# Mutating a minibinder against a Xanthobacter response regulator receiver protein

Target, a response regulator receiver protein from Xanthobacter: MIVSNEAPGFVVHVVDDDPAVCNSLKFALEVDGFNVRTYAGSADVLAAELSHGGCMIVDYNLPGLNGLDLLRELDRRDVHLPAFLITSNPALHVRSRATAQGVAIIEKPLLGNQLSEAVRDSFARSGRC

Starting binder: MSSRIKRLLRIAKELAKNKEDYKSKVDQFAAFIEEEAGKGMSEELKQAIEMVLEKMIEKIKNN

Backbone model:
């Protein structure tokens, strides 16, 4: 059955400083069968144990480290999860940095199944055998 | 609470009323929406809520 998108160890990590937005995104992804953890900011992410079989959805505007700085710090710590940056109307330098870091941008507002499709593609690439 | 969110929630509740698993999820999200509406909702949160409701509606229709 391919209705469920959950596999052992695959966790979608959602980082946004608005807990209601985090909860909404968690609901959206759980409707599609994903296991989701939420974080209020970069400090919470850096303190957490992140699984190898997952992906990250990170808001650009975070307290402390912004979303791209956070992802670079995780890379420095050998945490290499596929990541999607959520942002509104990104400036050219944000687009350039995201490209250089291999981070895909999903522009706000989040419409239709855009977020779920990105996560599903990441899951398919990580869980195939 | 915006009129679009009210409309989407009404549709989701109607579709789920005889589907126990979906009804539970819709009722839980409805309670979340009500709590957030009492605090005032940002445009970002309203858009996220609309996205979730649209996903629920589609999922319920296809099951």
């Amino acid at each position: 059955m391919i209705v469920s998108n959950e596999a052992p160890g695959f966790v979608v990590h959602v980082v946004d400083d608005d807990p209601a937005v985090c909860n909404s995104l968690k609901f959206a992804l759980e409707v599609d069968g994903f296991n989701v953890r939420t974080y209020a900011g970069s400090a919470d992410v850096l303190a957490a144990e992140l699984s190898h079989g997952g992906c990250m959805i990170v808001d650009y505007n975070l307290p402390g480290l912004n979303g791209l700085d956070l992802l670079r710090e995780l890379d420095r710590r050998d945490v290499h999860l596929p990541a999607f940056l959520i942002t509104s109307n990104p400036a050219l330098h944000v687009r350039s940095r995201a490209t250089a870091q291999g981070v895909a941008i999903i522009e706000k507002p989040l419409l239709g199944n855009q977020l779920s499709e990105a996560v599903r593609d990441s899951f398919a690439r990580s869980g195939r055998c | 609470m915006s009129s679009r969110i009210k409309r989407l929630l009404r549709i989701a509740k109607e579709l789920a009323k005889n589907k126990e698993d979906y009804k539970s999820k819709v009722d839980q999200f409805a309670a979340f929406i009500e709590e957030e509406a009492g605090k005032g909702m940002s445009e970002e949160l309203k858009q996220a809520i609309e996205m979730v409701l649209e996903k629920m509606i589609e999922k319920i229709k296809n099951n």

All structures here were modeled, and the effects on binding are computed estimates that have not been tested by experiment.

## Binder helix 2 and the far end of helix 3

The first design carried p.Phe29Gln, and its predicted affinity was lower than that of the starting binder. In binder helix 2, Phe29 had rested against target Phe27. The mutant could not be placed reliably on the target, but a polar amide was probably a poor substitute for an aromatic ring beside another ring.

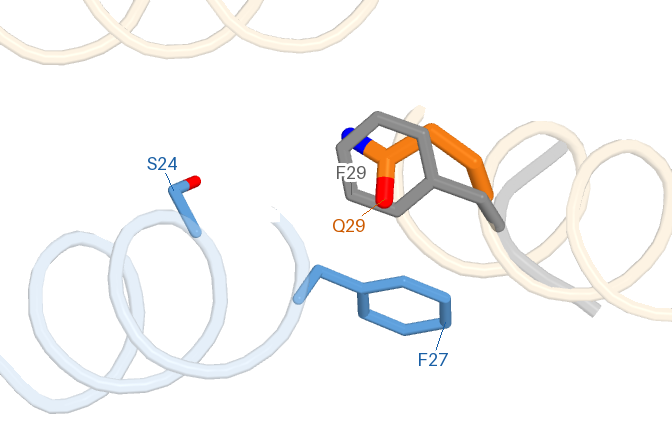
Binder p.Phe29Gln near target Ser24 and Phe27, with the old side chain in gray, the new one in orange and target residues in blue. The close-ups each come from a single predicted structure, whose polar contacts are dashed; the discussion ignores those that don't recur across predictions.

One turn along, p.Phe32Val was predicted to impair binding severely. Binder Phe32 had covered target Ala20 and Asn23, and the mutant gave no dependable model of the complex. Valine is also hydrophobic, so the likely problem was its shorter reach or its poorer fit in a helix.

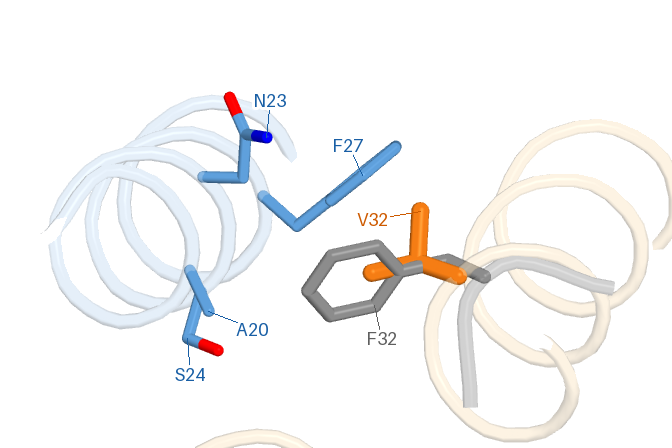
Binder p.Phe32Val with target Ala20, Asn23, Ser24 and Phe27.

With p.Lys25Glu/p.Lys55Gly, the design was predicted to bind worse. Binder Lys25 had only grazed target Phe27, whereas Lys55, in helix 3, had lain against target Ala28, formed a salt bridge with Asp32 and hydrogen-bonded to Asn113 and Ser116. Glycine can do none of this and tends to loosen helices, but the pose was uncertain and the charge reversal at 25 may have contributed.

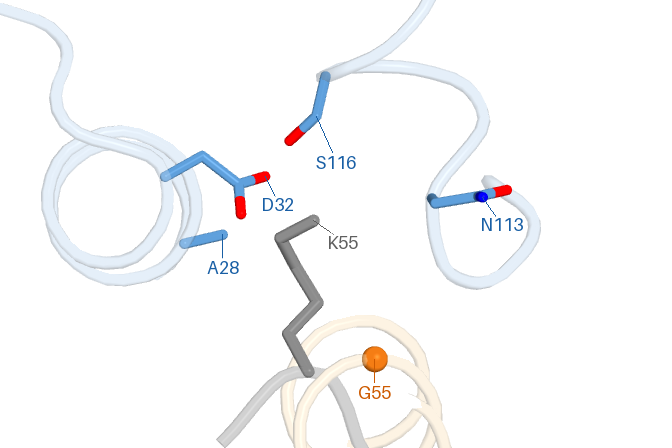
Binder p.Lys55Gly beside target Ala28, Asp32, Asn113 and Ser116.

The mutation p.Lys59Val lowered predicted affinity. Near the end of helix 3, binder Lys59 had leaned on target Val31. A more hydrophobic partner might seem suitable there, yet no convincing pose emerged. Lysine's length or its charge may have mattered.

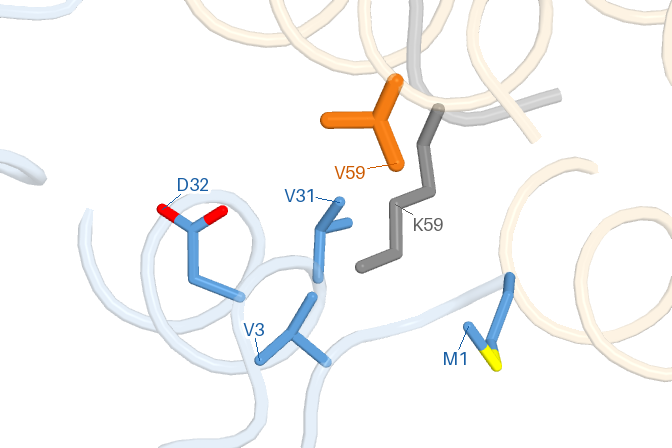
Binder p.Lys59Val with target Met1, Val3, Val31 and Asp32.

## The center and rim of the interface

Predicted affinity was far lower for p.Phe29Met/p.Val52Asn. Binder Val52 had sat centrally against target Ser24, Phe27 and Ala28, sharing Phe27 with binder Phe29. The pair removed both an aromatic ring and a compact, branched side chain from this patch, which plausibly spoiled the fit. The new arrangement was unresolved, and the two effects could not be separated.

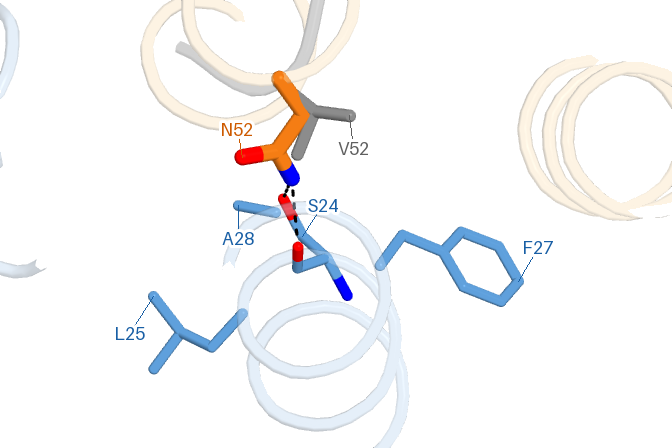
Binder p.Val52Asn among target Ser24, Leu25, Phe27 and Ala28.

The charge reversal p.Glu36Lys was predicted to impair binding. Binder Glu36, in helix 2, had touched only target Ala20, with no salt bridge to lose. That contact did not explain the result, and the mutant's placement was too uncertain to add anything.

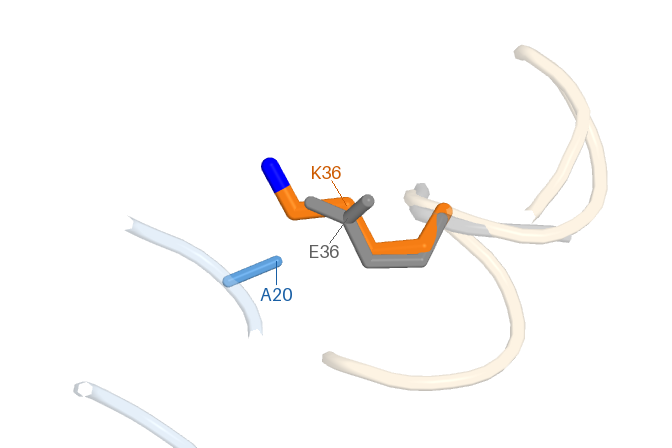
Binder p.Glu36Lys next to target Ala20.

A design with p.Lys59Met was predicted to bind worse. Methionine is long and flexible enough, in principle, to replace binder Lys59 against target Val31, but it yielded no trustworthy pose. Since valine had fared similarly, the positive charge seemed the more likely asset, perhaps because target Asp32 lay nearby.

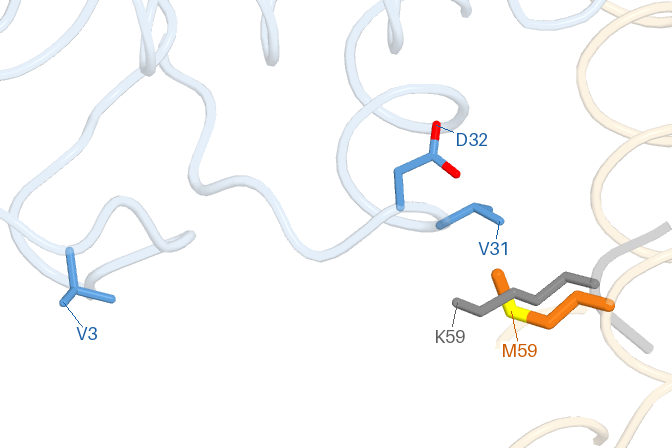
Binder p.Lys59Met near target Val3, Val31 and Asp32.

For p.Ser42Asp/p.Lys55Gln, predicted affinity was lower. Binder Ser42, in the loop before helix 3, had brushed target Asp18, so aspartate there risked repulsion. Glutamine at 55 could offer hydrogen bonds but not lysine's salt bridge to target Asp32. Without a reliable pose, either explanation remained possible, and the starting binder was still the best design so far.

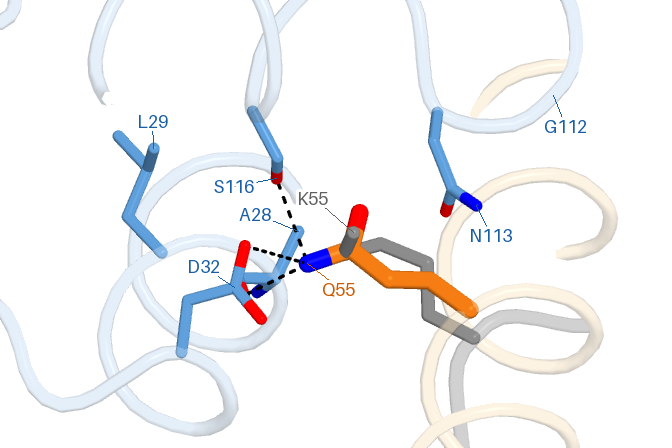
Binder p.Lys55Gln with target Ala28, Leu29, Asp32, Gly112, Asn113 and Ser116.

## Binder helix 3 and the target surface around Ser24

The pair p.Glu44Asp/p.Lys55Val left predicted affinity about the same and was not kept. Binder Glu44, early in helix 3, had touched target Val21 and formed a salt bridge with Lys108, but had also sat close to the like charges of target Asp16 and Asp59. The shorter aspartate drew back from those acids and only skimmed Lys108. Binder Val55 made glancing contact with target Ala28, Gly112, Asn113 and Ser116. Reduced repulsion may have offset the lost interactions, and Lys55's polar contacts appeared dispensable in this setting.

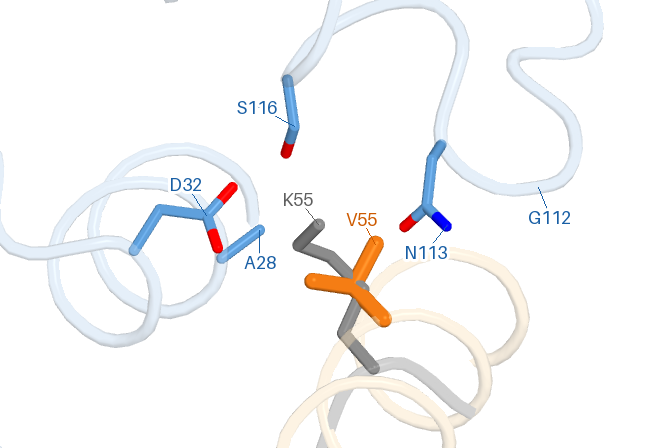
Binder p.Lys55Val with target Ala28, Asp32, Gly112, Asn113 and Ser116.

On its own, p.Met51Ile was predicted to impair binding. Binder Met51 had reached from the middle of helix 3 to target Ala28 and Leu110. The mutant complex was poorly defined, but isoleucine branches close to the backbone and may have been too short to span that space.

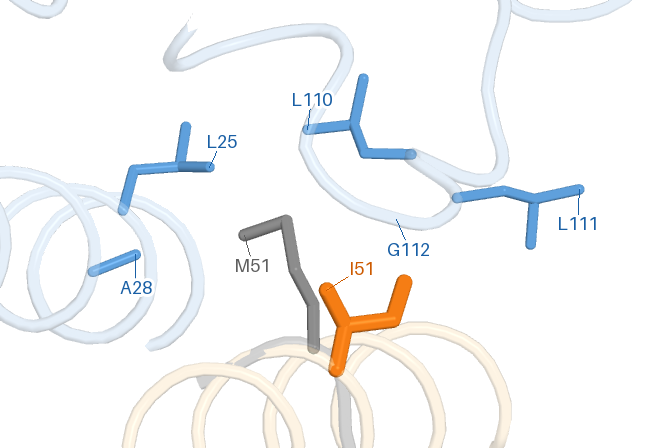
Binder p.Met51Ile facing target Leu25, Ala28, Leu110, Leu111 and Gly112.

With p.Glu44Asp/p.Val52Thr, predicted affinity was much higher, and this became the best design so far. Threonine has nearly the shape of valine, with a hydroxyl in place of one methyl. Binder Thr52 kept the contacts with target Phe27 and Ala28 while hydrogen-bonding to both the side chain and the backbone of Ser24. Binder Asp44 held the salt bridge to target Lys108 without crowding the nearby acids.

Binder Phe29 and Phe32 also settled against target Ser24, and the backbone of binder Ala48 hydrogen-bonded to it. Satisfying this serine inside the interface was an attractive explanation, though neither mutation was tried alone. Asparagine at 52, in the earlier pair, had offered polarity without valine's shape.

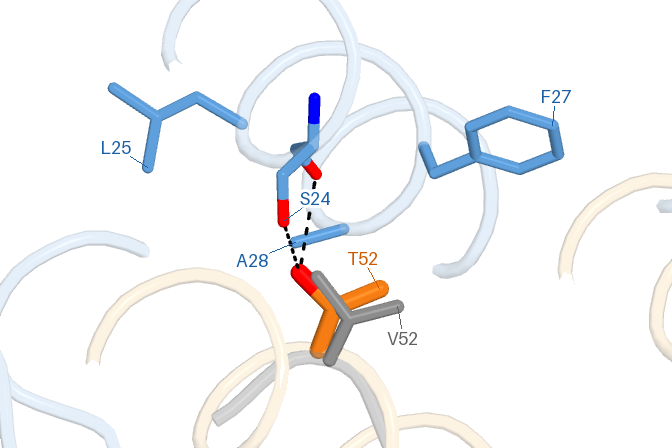
Binder p.Val52Thr among target Ser24, Leu25, Phe27 and Ala28.

Adding p.Tyr22Phe/p.Ile49Leu made no appreciable difference to predicted binding, and neither was retained. Binder Tyr22, in helix 2, had touched target Ile2, whereas phenylalanine found no consistent partner. Binder Met56 also lost contact with target Val31. At binder position 49, the hydrogen bond to target Ser24 came from the backbone and survived the swap. The lost contacts apparently counted for little here.

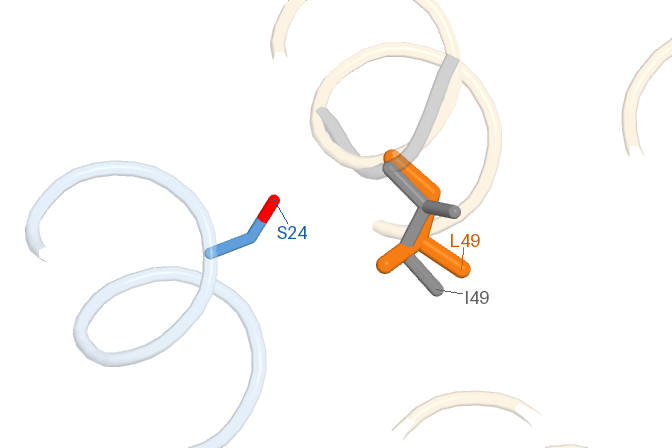
Binder p.Ile49Leu beside target Ser24.

The single mutation p.Met51Phe was predicted to improve binding and was carried forward. In the best design so far, binder Met51 had contacted only target Leu110. The phenyl ring reached Leu25, Ala28, Leu110 and Leu115, while binder Lys55 gained contact with target Ala28 and a hydrogen bond to Ser116. A large, flat side chain seemed to fill this leucine-lined hollow better than either methionine or isoleucine.

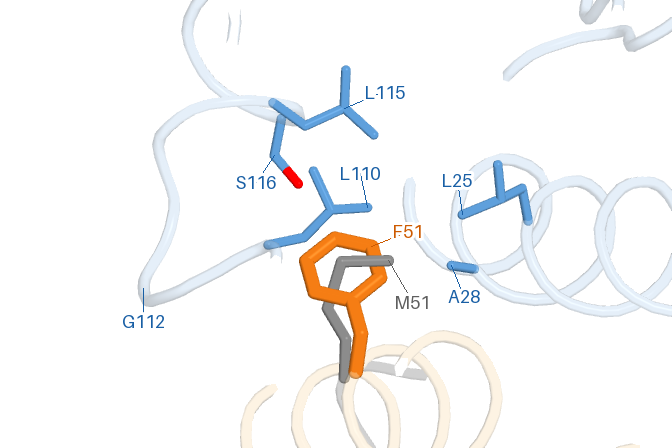
Binder p.Met51Phe with target Leu25, Ala28, Leu110, Gly112, Leu115 and Ser116.

## Across binder helices 2 and 3

The design bearing p.Glu36Ala/p.Phe51Met was predicted to bind much worse. Back at binder position 51, methionine touched target Ala28 and Leu110 but missed Leu25 and Leu115, and binder Lys55 slipped off Ala28. Binder Ala36 no longer held steady contact with target Ala20. The drop exceeded the earlier gain from phenylalanine, suggesting that losing Glu36 also cost something, as it had with lysine.

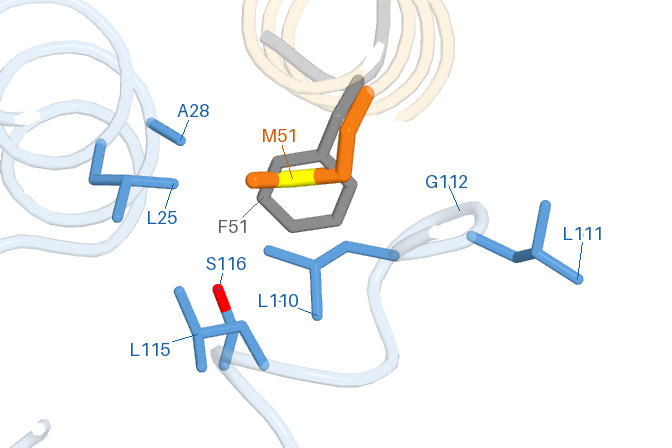
Binder p.Phe51Met with target Leu25, Ala28, Leu110, Leu111, Gly112, Leu115 and Ser116.

Predicted affinity fell sharply with p.Asp44Tyr/p.Ala48Ser. Binder Tyr44 lay against target Val21 and Lys108 but could not form aspartate's salt bridge. Ser48 simply preserved the backbone hydrogen bond to target Ser24. Farther along the helix, binder Lys55 lost its close fit against target Ala28, Val31 and Asp32. The missing charge and added bulk at 44 may have unsettled helix 3, although a contribution from serine could not be excluded.

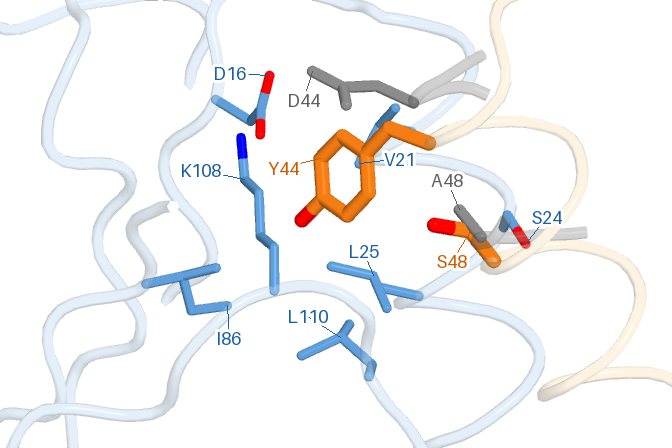
Binder p.Asp44Tyr/p.Ala48Ser with target Asp16, Val21, Ser24, Leu25, Ile86, Lys108 and Leu110.

The combination p.Phe29Asn/p.Phe32Thr was predicted to impair binding greatly. Between them, the two binder rings had covered target Ala20, Asn23, Ser24 and Phe27. With small polar side chains in their place, no credible pose was found. This agreed with the earlier single mutations and suggested that helix 2 needed its aromatic surface even with Thr52 and Phe51 present.

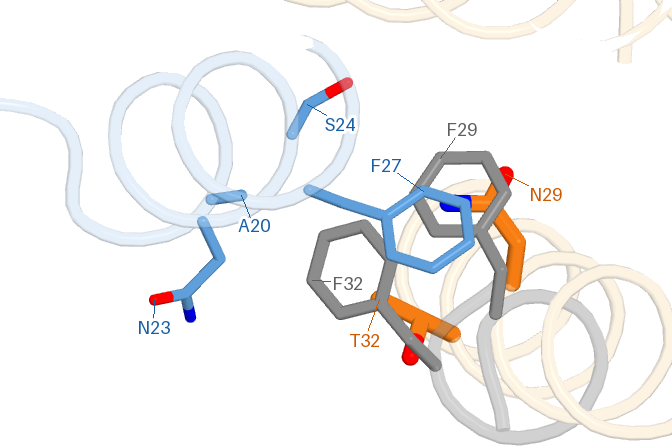
Binder p.Phe29Asn/p.Phe32Thr opposite target Ala20, Asn23, Ser24 and Phe27.

With p.Ala48Thr/p.Lys55Val, the design was predicted to bind better and became the best design so far. Binder Thr48 kept its backbone hydrogen bond to target Ser24 and added side-chain contact with Ser24 and Leu25. Val55 retained contact with target Ala28 but gave up lysine's interactions with Val31, Asp32, Asn113 and Ser116. Binder Ile49 lost its backbone hydrogen bond to Ser24, and binder Asp44 came close to target Asp16.

A snugger fit around the target's Ser24 and Leu25 may have outweighed these costs. Val55 had previously been part of a neutral pair, which hinted at a role for Thr48 without isolating it.

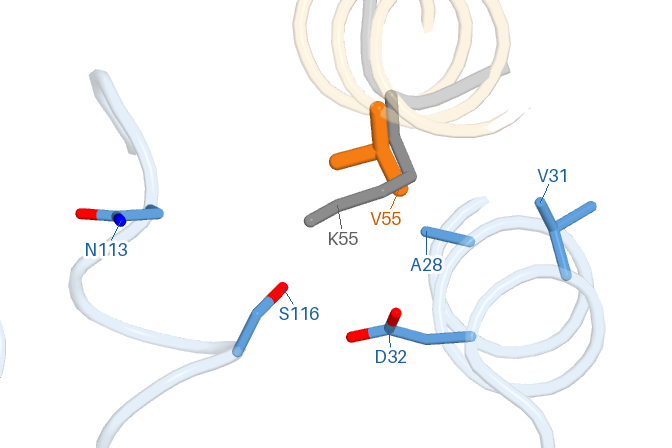
Binder p.Lys55Val with target Ala28, Val31, Asp32, Asn113 and Ser116.

Predicted binding was essentially unchanged by p.Lys6Arg/p.Lys25Leu, and the pair was not adopted. Binder position 6, in helix 1, had no lasting target contact with either side chain. Leu25 kept binder Lys25's contacts with target Phe27 and Val31 but lost Ile2 and the salt bridge to Glu30, while binder Tyr22 picked up Val31. Hydrophobic contact may have compensated for a salt bridge that was worth little at the rim.

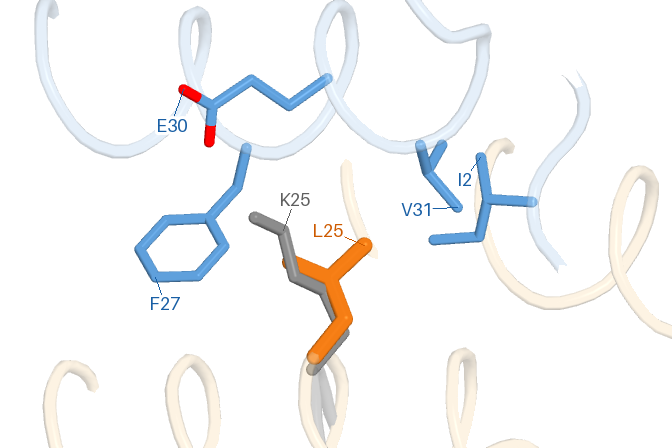
Binder p.Lys25Leu near target Ile2, Phe27, Glu30 and Val31.

## What this target wants from a binder

The best design overall carried p.Glu44Asp/p.Ala48Thr/p.Met51Phe/p.Val52Thr/p.Lys55Val, all in helix 3. It was predicted to bind far better than the starting binder, with a well-defined modeled interface.

Its sequence: MSSRIKRLLRIAKELAKNKEDYKSKVDQFAAFIEEEAGKGMSEDLKQTIEFTLEVMIEKIKNN

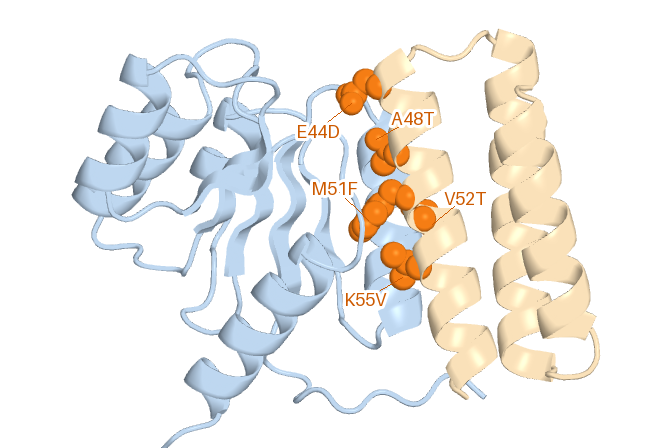
The whole final complex, with the target in pale blue, the binder in pale orange and the side chains that differ from the start as orange spheres.

The predictions favored two binder helices laid against the target helix that carries Ala20, Ser24, Phe27 and Ala28. From helix 2, they favored phenylalanine at 29 against target Phe27 and Ser24, and at 32 over Ala20, Asn23 and Ser24. From helix 3, they favored a large aromatic residue at 51, among target Leu25, Ala28, Leu110 and Leu115. They also favored compact threonines around target Ser24, with binder Thr52 supplying hydrogen bonds and Thr48 close packing, though each arrived with a second mutation.

At the edges, the favored designs had a short acid at binder position 44, paired with target Lys108 near the acidic Asp16. They kept Glu36, for reasons its contacts did not reveal, and Lys59, which in the final model touched target Val31 and formed a salt bridge with Asp32. Binder position 55 accepted lysine or valine against target Ala28, and the substitutions tried at 6, 22 and 49, like leucine at 25, mattered little in their pairs.

The predictions argued against smaller or polar replacements for the three interface phenylalanines, and against hydrophobic substitutes for binder Lys59. They also disfavored designs with tyrosine at 44, asparagine at 52, or glycine or glutamine at 55, although each of these was seen only alongside another mutation.